A phenylalanine side chain projects from a strand of the bacterial flagellar protein FlbD, in a site that also includes leucines, a proline and charged residues. This site was the target for a series of antibody Fv variants. All structures and outcomes below came from computation and remain untested predictions.

Target sequence: MINVTRLNGEPFVLNALYIEKVQALPDTTISLANGKTYFVQESVETVIQLSTDYYRNVGLIDLHAKVVDENDETN

Starting antibody: VH: EVQLVESGAEVKKPGSSVKVSCKASGYTYATLSIHWVRQAPGQGLEWMGGIYVMQGETFYAQKFQGRVTITADESTSTAYMELSSLRSEDTAVYYCARDGPSTHTYLDVWGQGTTVTVSS VL: QSALTQPASVSGSLGQSVTISCTGTSSDSKVYGYFSWYQQHPGKAPNLMIYEDKRASGVSNRFSGSKSGNTASLTISGLQAEDEADYYCSSRLGSLRYVFGGGTKLTVL

Here is the predicted structure of the unmutated complex.
């Protein structure tokens, strides 16, 4: 679980294991594998860092797990 | 197929309010947000505001801040736009539209439009 | 006022190609999200034609969209009489807002 902030400033927690894609459109947009979408105040880079830290803390990152889709950020 | 059906045409006097409804109908209801866009006669499209039902957030264009209220009733799959303190320049066609489910950066389904005429 | 600029009108002959431009007026181009394009015939609601780099469902492959910097372009090849309409570009801004261009009237000669 990672701590993120809604566009209105309200905090919530998100299961980083379900993240499929993170894009700046221009708001940071988190798409989950279940089809749900969240908009957050944190930058794409911050969401990546939070997710990476979570994966390390639960022991997933040493298996080369990555969350990457960088071509959508060049729009 | 998803369709958005708006309420019927309205004729209003200056200083009054109008409330337009937008009902989603069809096989699948998967709307994250409903937006309102108006078009005065002979003019372009003007975004007024929207509501993200799942997150409970509303956003309004600065021009309409304080006069527009957008609500949603998820149990009836209906969104509402209320515009108060009507003036003659508020005469327009009012469209509701939903954002597309992929990136939510485009308006993929539009209502048929509601004509609101403000005259004395 | 509008943060997106379009020409007021463009024209082309049957079978030719036309391109409609849409330029963000902000010097900071990262304030704009994806661009989208809408066609509107008289008395009708707008219809989505192009979103991101994709055509909407049922849209002819004669329609294509592209982007360079903060300028989006709609290209219509093989012009047909039914292409005569108003065309609007739009972009997402921060806080989930939309902005529309002023619209372009396409005349098919």
């Amino acid at each position: 679980m990672i701590n993120v902030t809604r566009l209105n400033g309200e905090p919530f927690v998100l299961n980083a294991l379900y993240i499929e894609k993170v894009q700046a459109l221009p708001d940071t947009t988190i798409s989950l594998a279940n089809g749900k979408t969240y908009f957050v105040q944190e930058s794409v880079e911050t969401v990546i860092q939070l997710s990476t830290d979570y994966y390390r803390n639960v022991g997933l990152i040493d298996l080369h797990a990555k969350v990457v889709d960088e071509n959508d950020e060049t729009n | 197929e998803v369709q958005l059906v708006e309420s019927g045409a309205e004729v209003k006097k200056p200083g009054s309010s109008v409330k337009v409804s937008c009902k989603a109908s069809g096989y699948t209801y998967a709307t994250l947000s409903i937006h309102w866009v108006r078009q005065a006669p002979g003019q372009g499209l003007e975004w007024m505001g929207g509501i993200y039902v799942m997150q409970g957030e509303t956003f309004y264009a600065q021009k309409f801040q304080g006069r527009v209220t957008i609500t949603a009733d998820e149990s009836t799959s209906t969104a509402y736009m209320e515009l108060s303190s009507l003036r003659s320049e508020d005469t327009a066609v009012y469209y509701c539209a939903r954002d597309g489910p992929s990136t939510h950066t485009y308006l993929d389904v539009w209502g048929q439009g509601t004509t609101v005429t403000v005259s004395s | 006022q509008s943060a997106l600029t379009q020409p007021a009108s463009v024209s082309g002959s049957l079978g030719q190609s036309v391109t409609i431009s849409c330029t963000g007026t902000s010097s900071d181009s990262k304030v704009y999200g994806y661009f989208s394009w809408y066609q509107q015939h008289p008395g009708k609601a707008p219809n989505l034609m192009i979103y991101e780099d994709k055509r909407a469902s049922g849209v002819s492959n004669r329609f294509s969209g592209s982007k360079s910097g903060n300028t989006a372009s709609l290209t219509i090849s093989g012009l047909q009489a039914e292409d005569e309409a108003d065309y609007y570009c739009s972009s997402r801004l921060g806080s989930l807002r939309y902005v529309f261009g002023g619209g372009t009237k396409l005349t098919v000669l």

Residues are numbered sequentially along each chain, not by an antibody scheme, and the antibody's are marked heavy or light. At the start, target F39 lay against heavy Y52, heavy H104 and light L96, while target L25 met heavy T103, heavy T105 and light Y34. The backbone of CDR-L3 hydrogen-bonded to target D27, heavy E57 to target N8, and heavy H104 to target T37. Each candidate was made from, and compared with, the best design so far, called the incumbent.

The first candidate combined light G94R and light S95D, for a large predicted loss. In CDR-L3, G94 had grazed target P26 and D27, and the backbone of S95 had hydrogen-bonded to D27. The variant could not be placed reliably, so its contacts were unknown. Crowding by arginine and repulsion between the aspartates were both plausible causes.

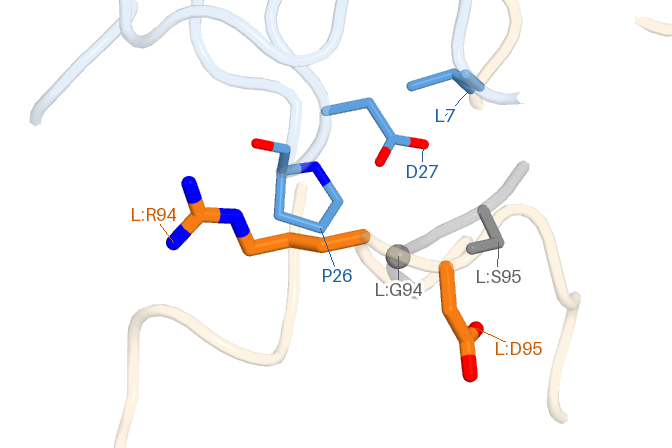
Light G94R and S95D, overlaid on the earlier pose near target L7, P26 and D27, with old side chains gray, new ones orange and target residues blue. In every panel, a dashed line is a polar contact in that particular model; only those that persist from model to model count as bonds in the text.

Light Y34S with light L93V was predicted to diminish binding greatly. Y34, in CDR-L1, had hydrogen-bonded to target Q23 and rested against target L25, whereas L93, in CDR-L3, had only brushed target P26 and D27. No dependable arrangement emerged for the variant. Losing the tyrosine's ring and reach seemed the likelier cause, though neither change was tried alone.

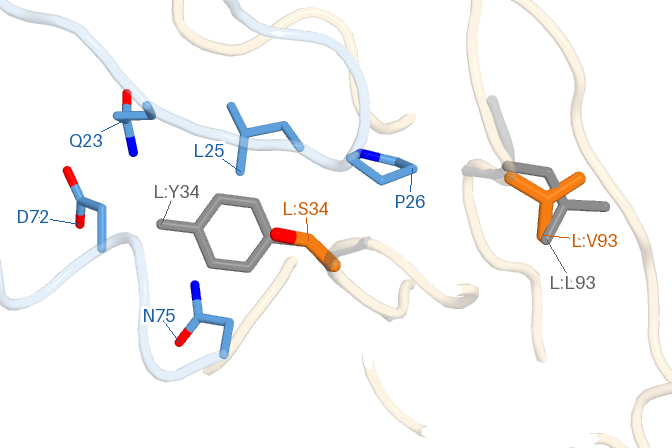
Light Y34S and L93V, overlaid on the earlier pose, with target residues including Q23, L25 and P26.

With heavy Y52F and heavy T103R, predicted binding was reduced. Y52 in CDR-H2 had contacted target F39, and T103 in CDR-H3 had contacted target L25; where their replacements lay was uncertain. Phenylalanine removed only a hydroxyl, while arginine brought a long, charged chain to a position beside a leucine. That may have been the poorer match, but the effects could not be separated.

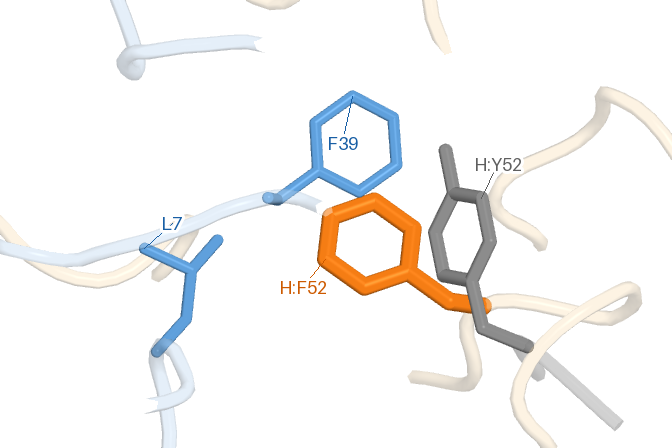
Heavy Y52F with target L7 and F39.

Light L96I, on its own, was predicted to destabilize the complex severely. This CDR-L3 leucine had nestled against target L7 and F39 while its backbone hydrogen-bonded to target D27. The isoleucine variant yielded no trustworthy placement. Isoleucine is equally large and similarly hydrophobic but branches closer to the backbone, so the result suggested that shape mattered here.

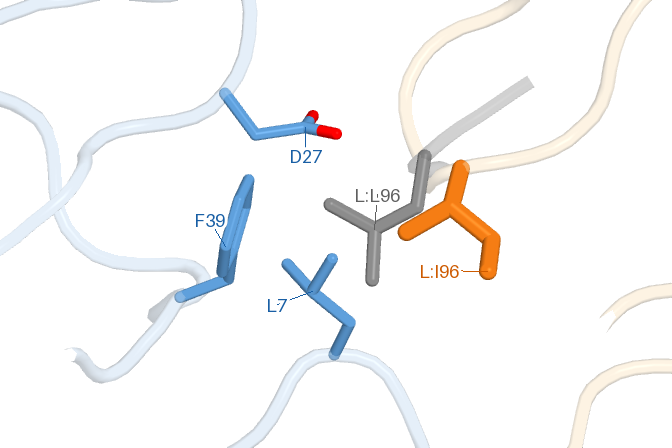
Light L96I with target L7, D27 and F39.

Heavy Q55P gave a predicted loss. The CDR-H2 glutamine had made only faint contact with target R6, T37 and Y38, and the variant's binding geometry was unresolved. Such light contacts hardly explained the result. Proline restricts the backbone and lacks an amide hydrogen, so it may have distorted the loop.

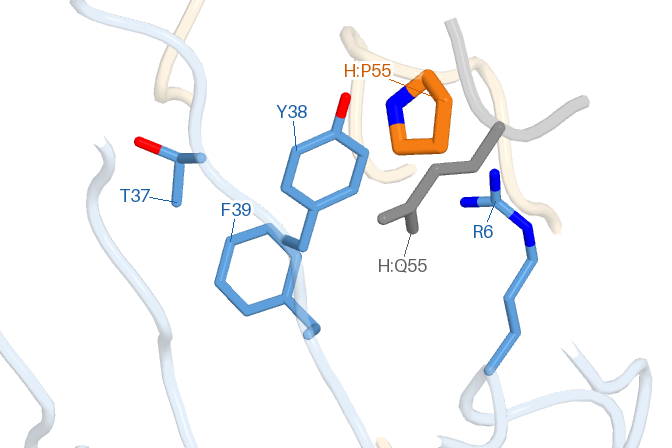
Heavy Q55P with target R6, T37, Y38 and F39.

Heavy M54D improved predicted binding, and this candidate became the incumbent. The CDR-H2 methionine had skimmed target T37 and Y38; the aspartate instead lay just within reach of target K36. Next door, heavy Q55 gained a hydrogen bond to the backbone of target T37 and settled against target Y38. A negative charge near the lysine, together with a better-seated neighbor, probably accounted for the gain.

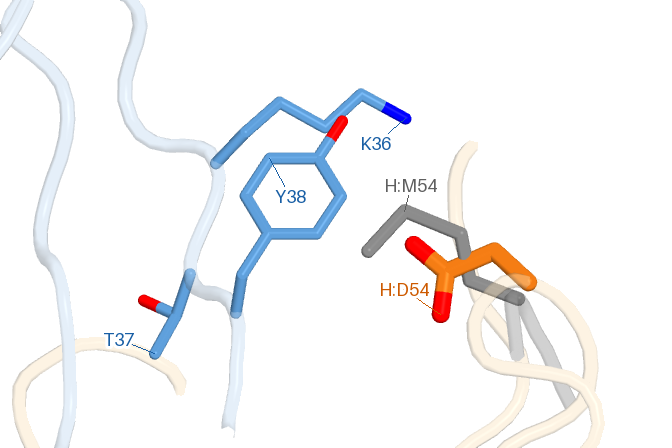
Heavy M54D with target K36, T37 and Y38.

Pairing light R92F with light G94E sharply reduced predicted binding. In the incumbent's CDR-L3, R92 leaned on target P26, and G94 lightly touched target P26 and D27. The new side chains could not be located with confidence. Together the changes removed a positive charge and added a negative one near target D27, which could have made the loop a poor electrostatic partner.

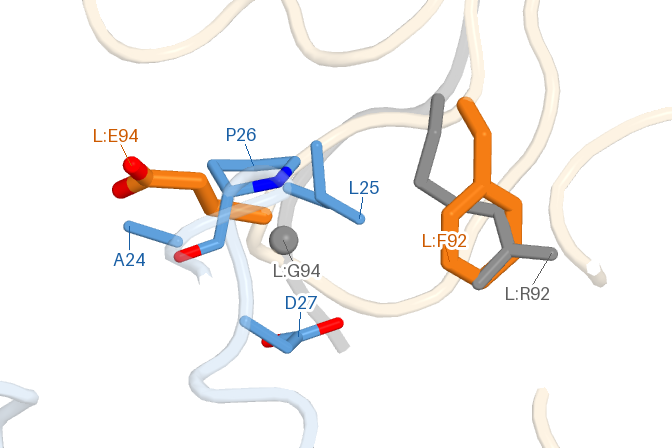
Light R92F and G94E, overlaid on the earlier pose near target A24, L25, P26 and D27.

Heavy Y52I with heavy S102E produced a large predicted gain, and both were carried forward. Isoleucine kept the tyrosine's contact with target F39. In CDR-H3, S102 had brushed target S31 and T37, whereas glutamate just reached target K21. Elsewhere, heavy T31 came to lie against target T37 and hydrogen-bond to its backbone, while heavy F59 lost contact with target L7. A smaller hydrophobic residue may have let the heavy chain settle closer, and glutamate may have added charge attraction, but neither change could be credited alone.

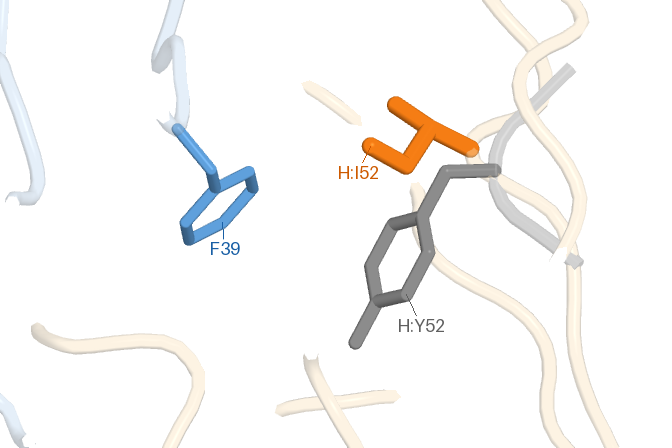
Heavy Y52I with target F39.

Heavy T105Y was predicted to diminish binding substantially. The CDR-H3 threonine had rested on target L25, and tyrosine kept that contact while extending to target T37. Heavy F59 regained target L7 and light R92 met target P26, but heavy T103 lost its hold on target L25. The added contacts thus brought no net benefit, perhaps because the bulky ring disturbed the fit of its own loop.

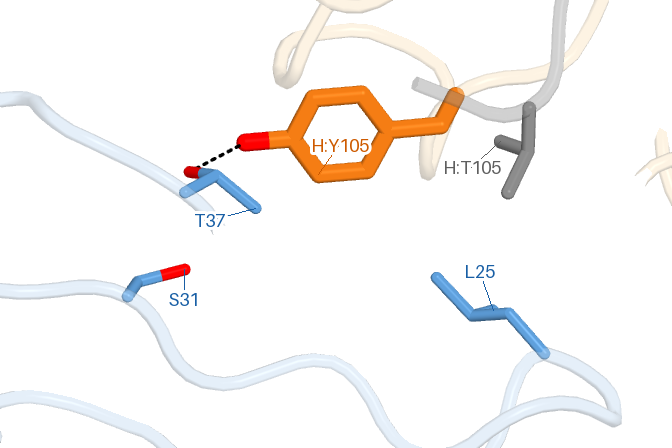
Heavy T105Y with target L25, S31 and T37.

Heavy S33V was predicted to boost binding, and it joined the incumbent. The CDR-H1 serine had made no persistent contact with the target, whereas valine sat against target F39. Replacing a small polar group with a compact hydrophobic one probably covered more of the aromatic ring without requiring the neighbors to move.

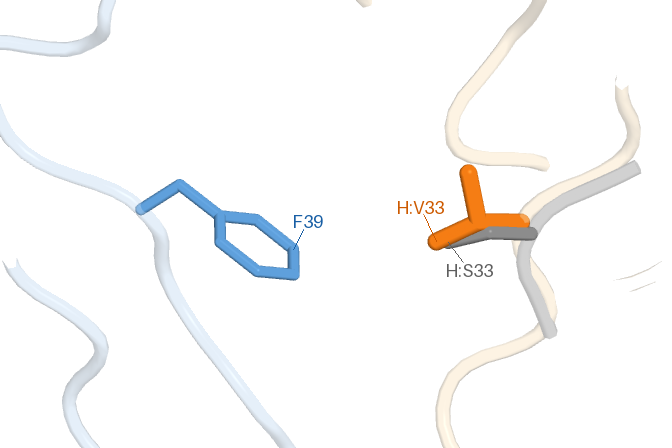
Heavy S33V with target F39.

With heavy A30S, predicted binding was essentially unchanged, and the incumbent stayed. Alanine and serine at this CDR-H1 position both made only glancing contact with target G35. The added hydroxyl apparently found no useful partner.

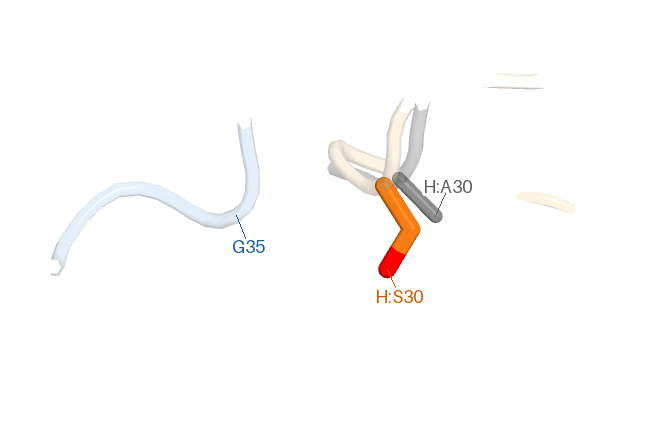
Heavy A30S with target G35.

Combining heavy A30S with heavy D54Q led to a large predicted loss. In the incumbent, D54 by now formed a salt bridge with target K36, and A30 grazed target G35. Neither replacement kept a steady contact, and the antibody shifted. Heavy T31 left target T37 for F39, and heavy Q55 lost a hydrogen bond to target R6, although CDR-H3 made new contacts with target L25 and P26. Since A30S alone had been neutral, the likely cause was exchanging the charged aspartate for an uncharged glutamine.

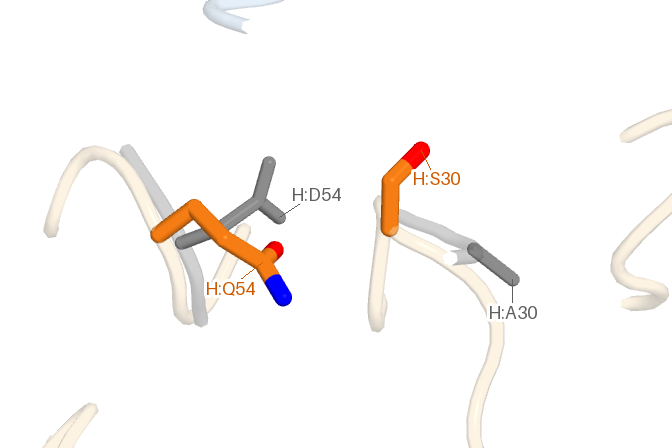
Heavy A30S and D54Q, with the earlier antibody overlaid on the new pose.

Heavy Y29F made no appreciable difference to predicted binding and was not kept. The CDR-H1 tyrosine had skirted target N34, G35 and K36, and phenylalanine still skirted N34 and G35. At this edge of the interface, the hydroxyl seemed dispensable.

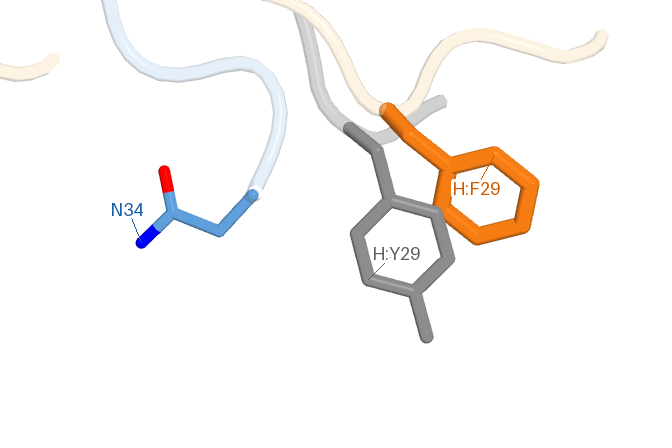
Heavy Y29F with target N34.

Heavy T105V was predicted neither to stabilize nor to destabilize the complex noticeably, so threonine remained. Valine, which has nearly the same shape, lay against target L25 just as threonine had. Read beside the tyrosine variant, this suggested that a compact side chain mattered more here than a hydroxyl.

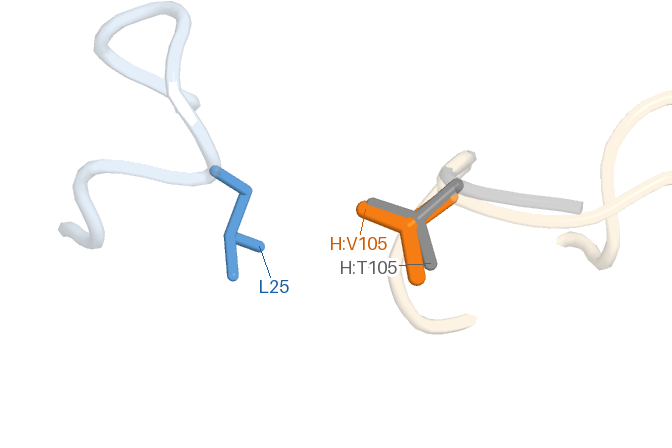
Heavy T105V with target L25.

Light V31L with light G94A left predicted binding about the same, and neither was adopted. Light position 31, in CDR-L1, made no lasting target contact with either side chain. Light A94 brushed target P26 and D27 as glycine had, and light R92 gained a hydrogen bond to the backbone of target L25. Glycine therefore did not appear essential. The earlier losses involving arginine or glutamate at this position could have reflected their size, their charge or the accompanying changes.

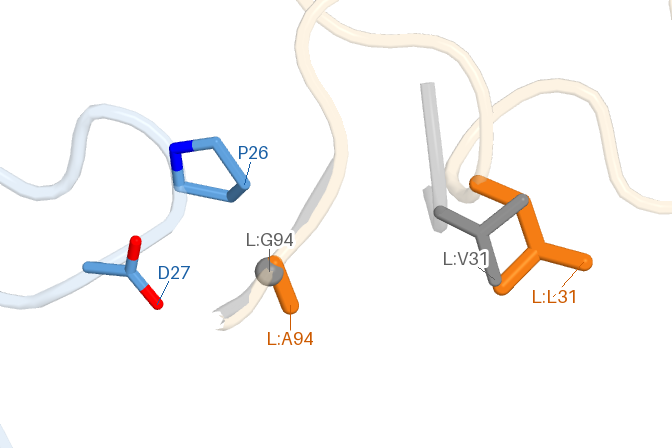
Light V31L and G94A with target P26 and D27.

Heavy T31S together with heavy D54A was predicted to destabilize the complex markedly. Serine still touched target T37 but lacked the hydrogen bond to its backbone, and alanine gave up the salt bridge to target K36. The antibody shifted, making new contacts with target L25 and P26 while heavy Q55, H104 and T105 lost contacts with target R6, T37 and L25, respectively. The resemblance to the D54Q candidate pointed to the aspartate as an anchor, although T31S may have contributed.

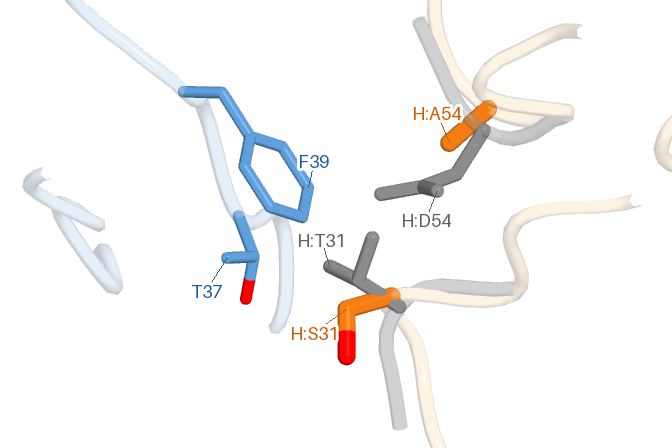
Heavy T31S and D54A near target T37 and F39, with the earlier antibody overlaid on the new pose.

Light R92F, taken alone, brought a large predicted loss. In this incumbent the arginine formed a salt bridge with target D27, whereas phenylalanine lay against target P26. The heavy chain's contacts changed too: T31 and H104 no longer rested on target T37, nor T105 on target L25. New links from heavy H104 to target L25 and from heavy E74 to target K36 did not compensate. The charge pair with D27 probably helped hold the wider interface in register.

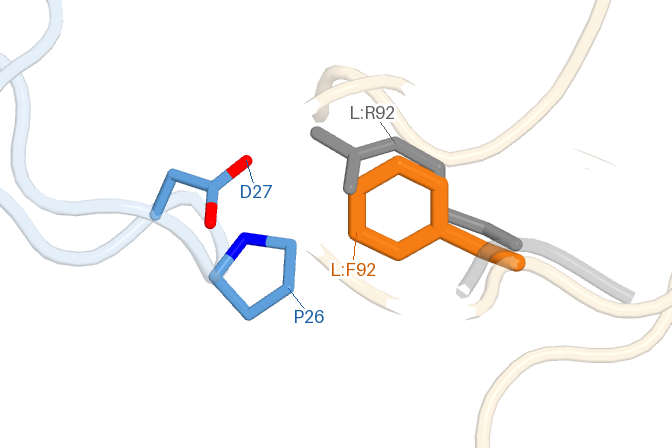
Light R92F near target P26 and D27, with the earlier antibody overlaid on the new pose.

After heavy Y29D, predicted binding was roughly unchanged, and tyrosine was retained. Aspartate kept the faint contacts with target N34 and G35 but not the one with target K36, so it formed no salt bridge to that lysine. With both phenylalanine and aspartate tolerated, this side chain appeared to contribute little.

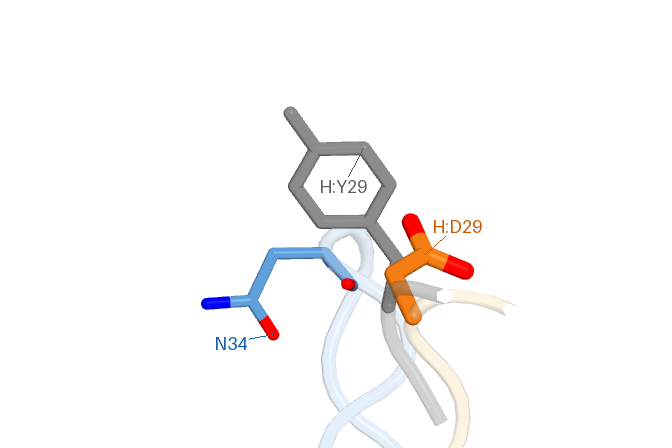
Heavy Y29D with target N34.

The best design overall carried heavy S33V, Y52I, M54D and S102E, with the light chain unaltered. Its predicted binding was greatly improved over the start, and its interface was modelled with confidence.

Final antibody: VH: EVQLVESGAEVKKPGSSVKVSCKASGYTYATLVIHWVRQAPGQGLEWMGGIIVDQGETFYAQKFQGRVTITADESTSTAYMELSSLRSEDTAVYYCARDGPETHTYLDVWGQGTTVTVSS VL: QSALTQPASVSGSLGQSVTISCTGTSSDSKVYGYFSWYQQHPGKAPNLMIYEDKRASGVSNRFSGSKSGNTASLTISGLQAEDEADYYCSSRLGSLRYVFGGGTKLTVL

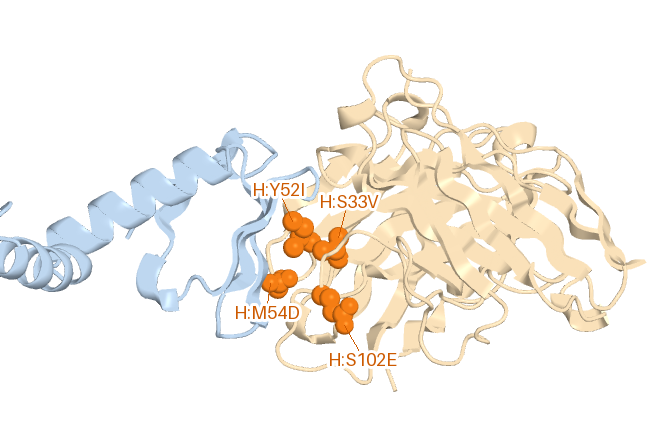
The whole final complex, with the target pale blue, the antibody pale orange and the side chains that differ from the start shown as orange spheres.

Taken together, the predictions favored a close-fitting, mostly hydrophobic surround for target F39, made of heavy V33, I52 and H104 and light L96, which also reached target L7. Target L25 was covered by light Y34, heavy T103 and a compact threonine or valine at heavy 105. Around these patches, the preferred design matched charges, pairing heavy D54 with target K36 and light R92 with target D27. Heavy E102 lay near target K21, though its effect was never separated from that of I52. Hydrogen bonds completed the fit: heavy T31 and Q55 to the backbone of target T37, Q55 to target R6, heavy E57 to the backbone of target L7 and N8, and the CDR-L3 backbone to target D27.

The predictions argued against removing either salt bridge, or placing tyrosine at heavy 105, proline at heavy 55 or isoleucine at light 96. Paired changes also cast doubt on charged residues at light 94 and 95, arginine at heavy 103 and serine at light 34. Heavy 29 and 30 and light 31 tolerated substitution but offered no predicted gain.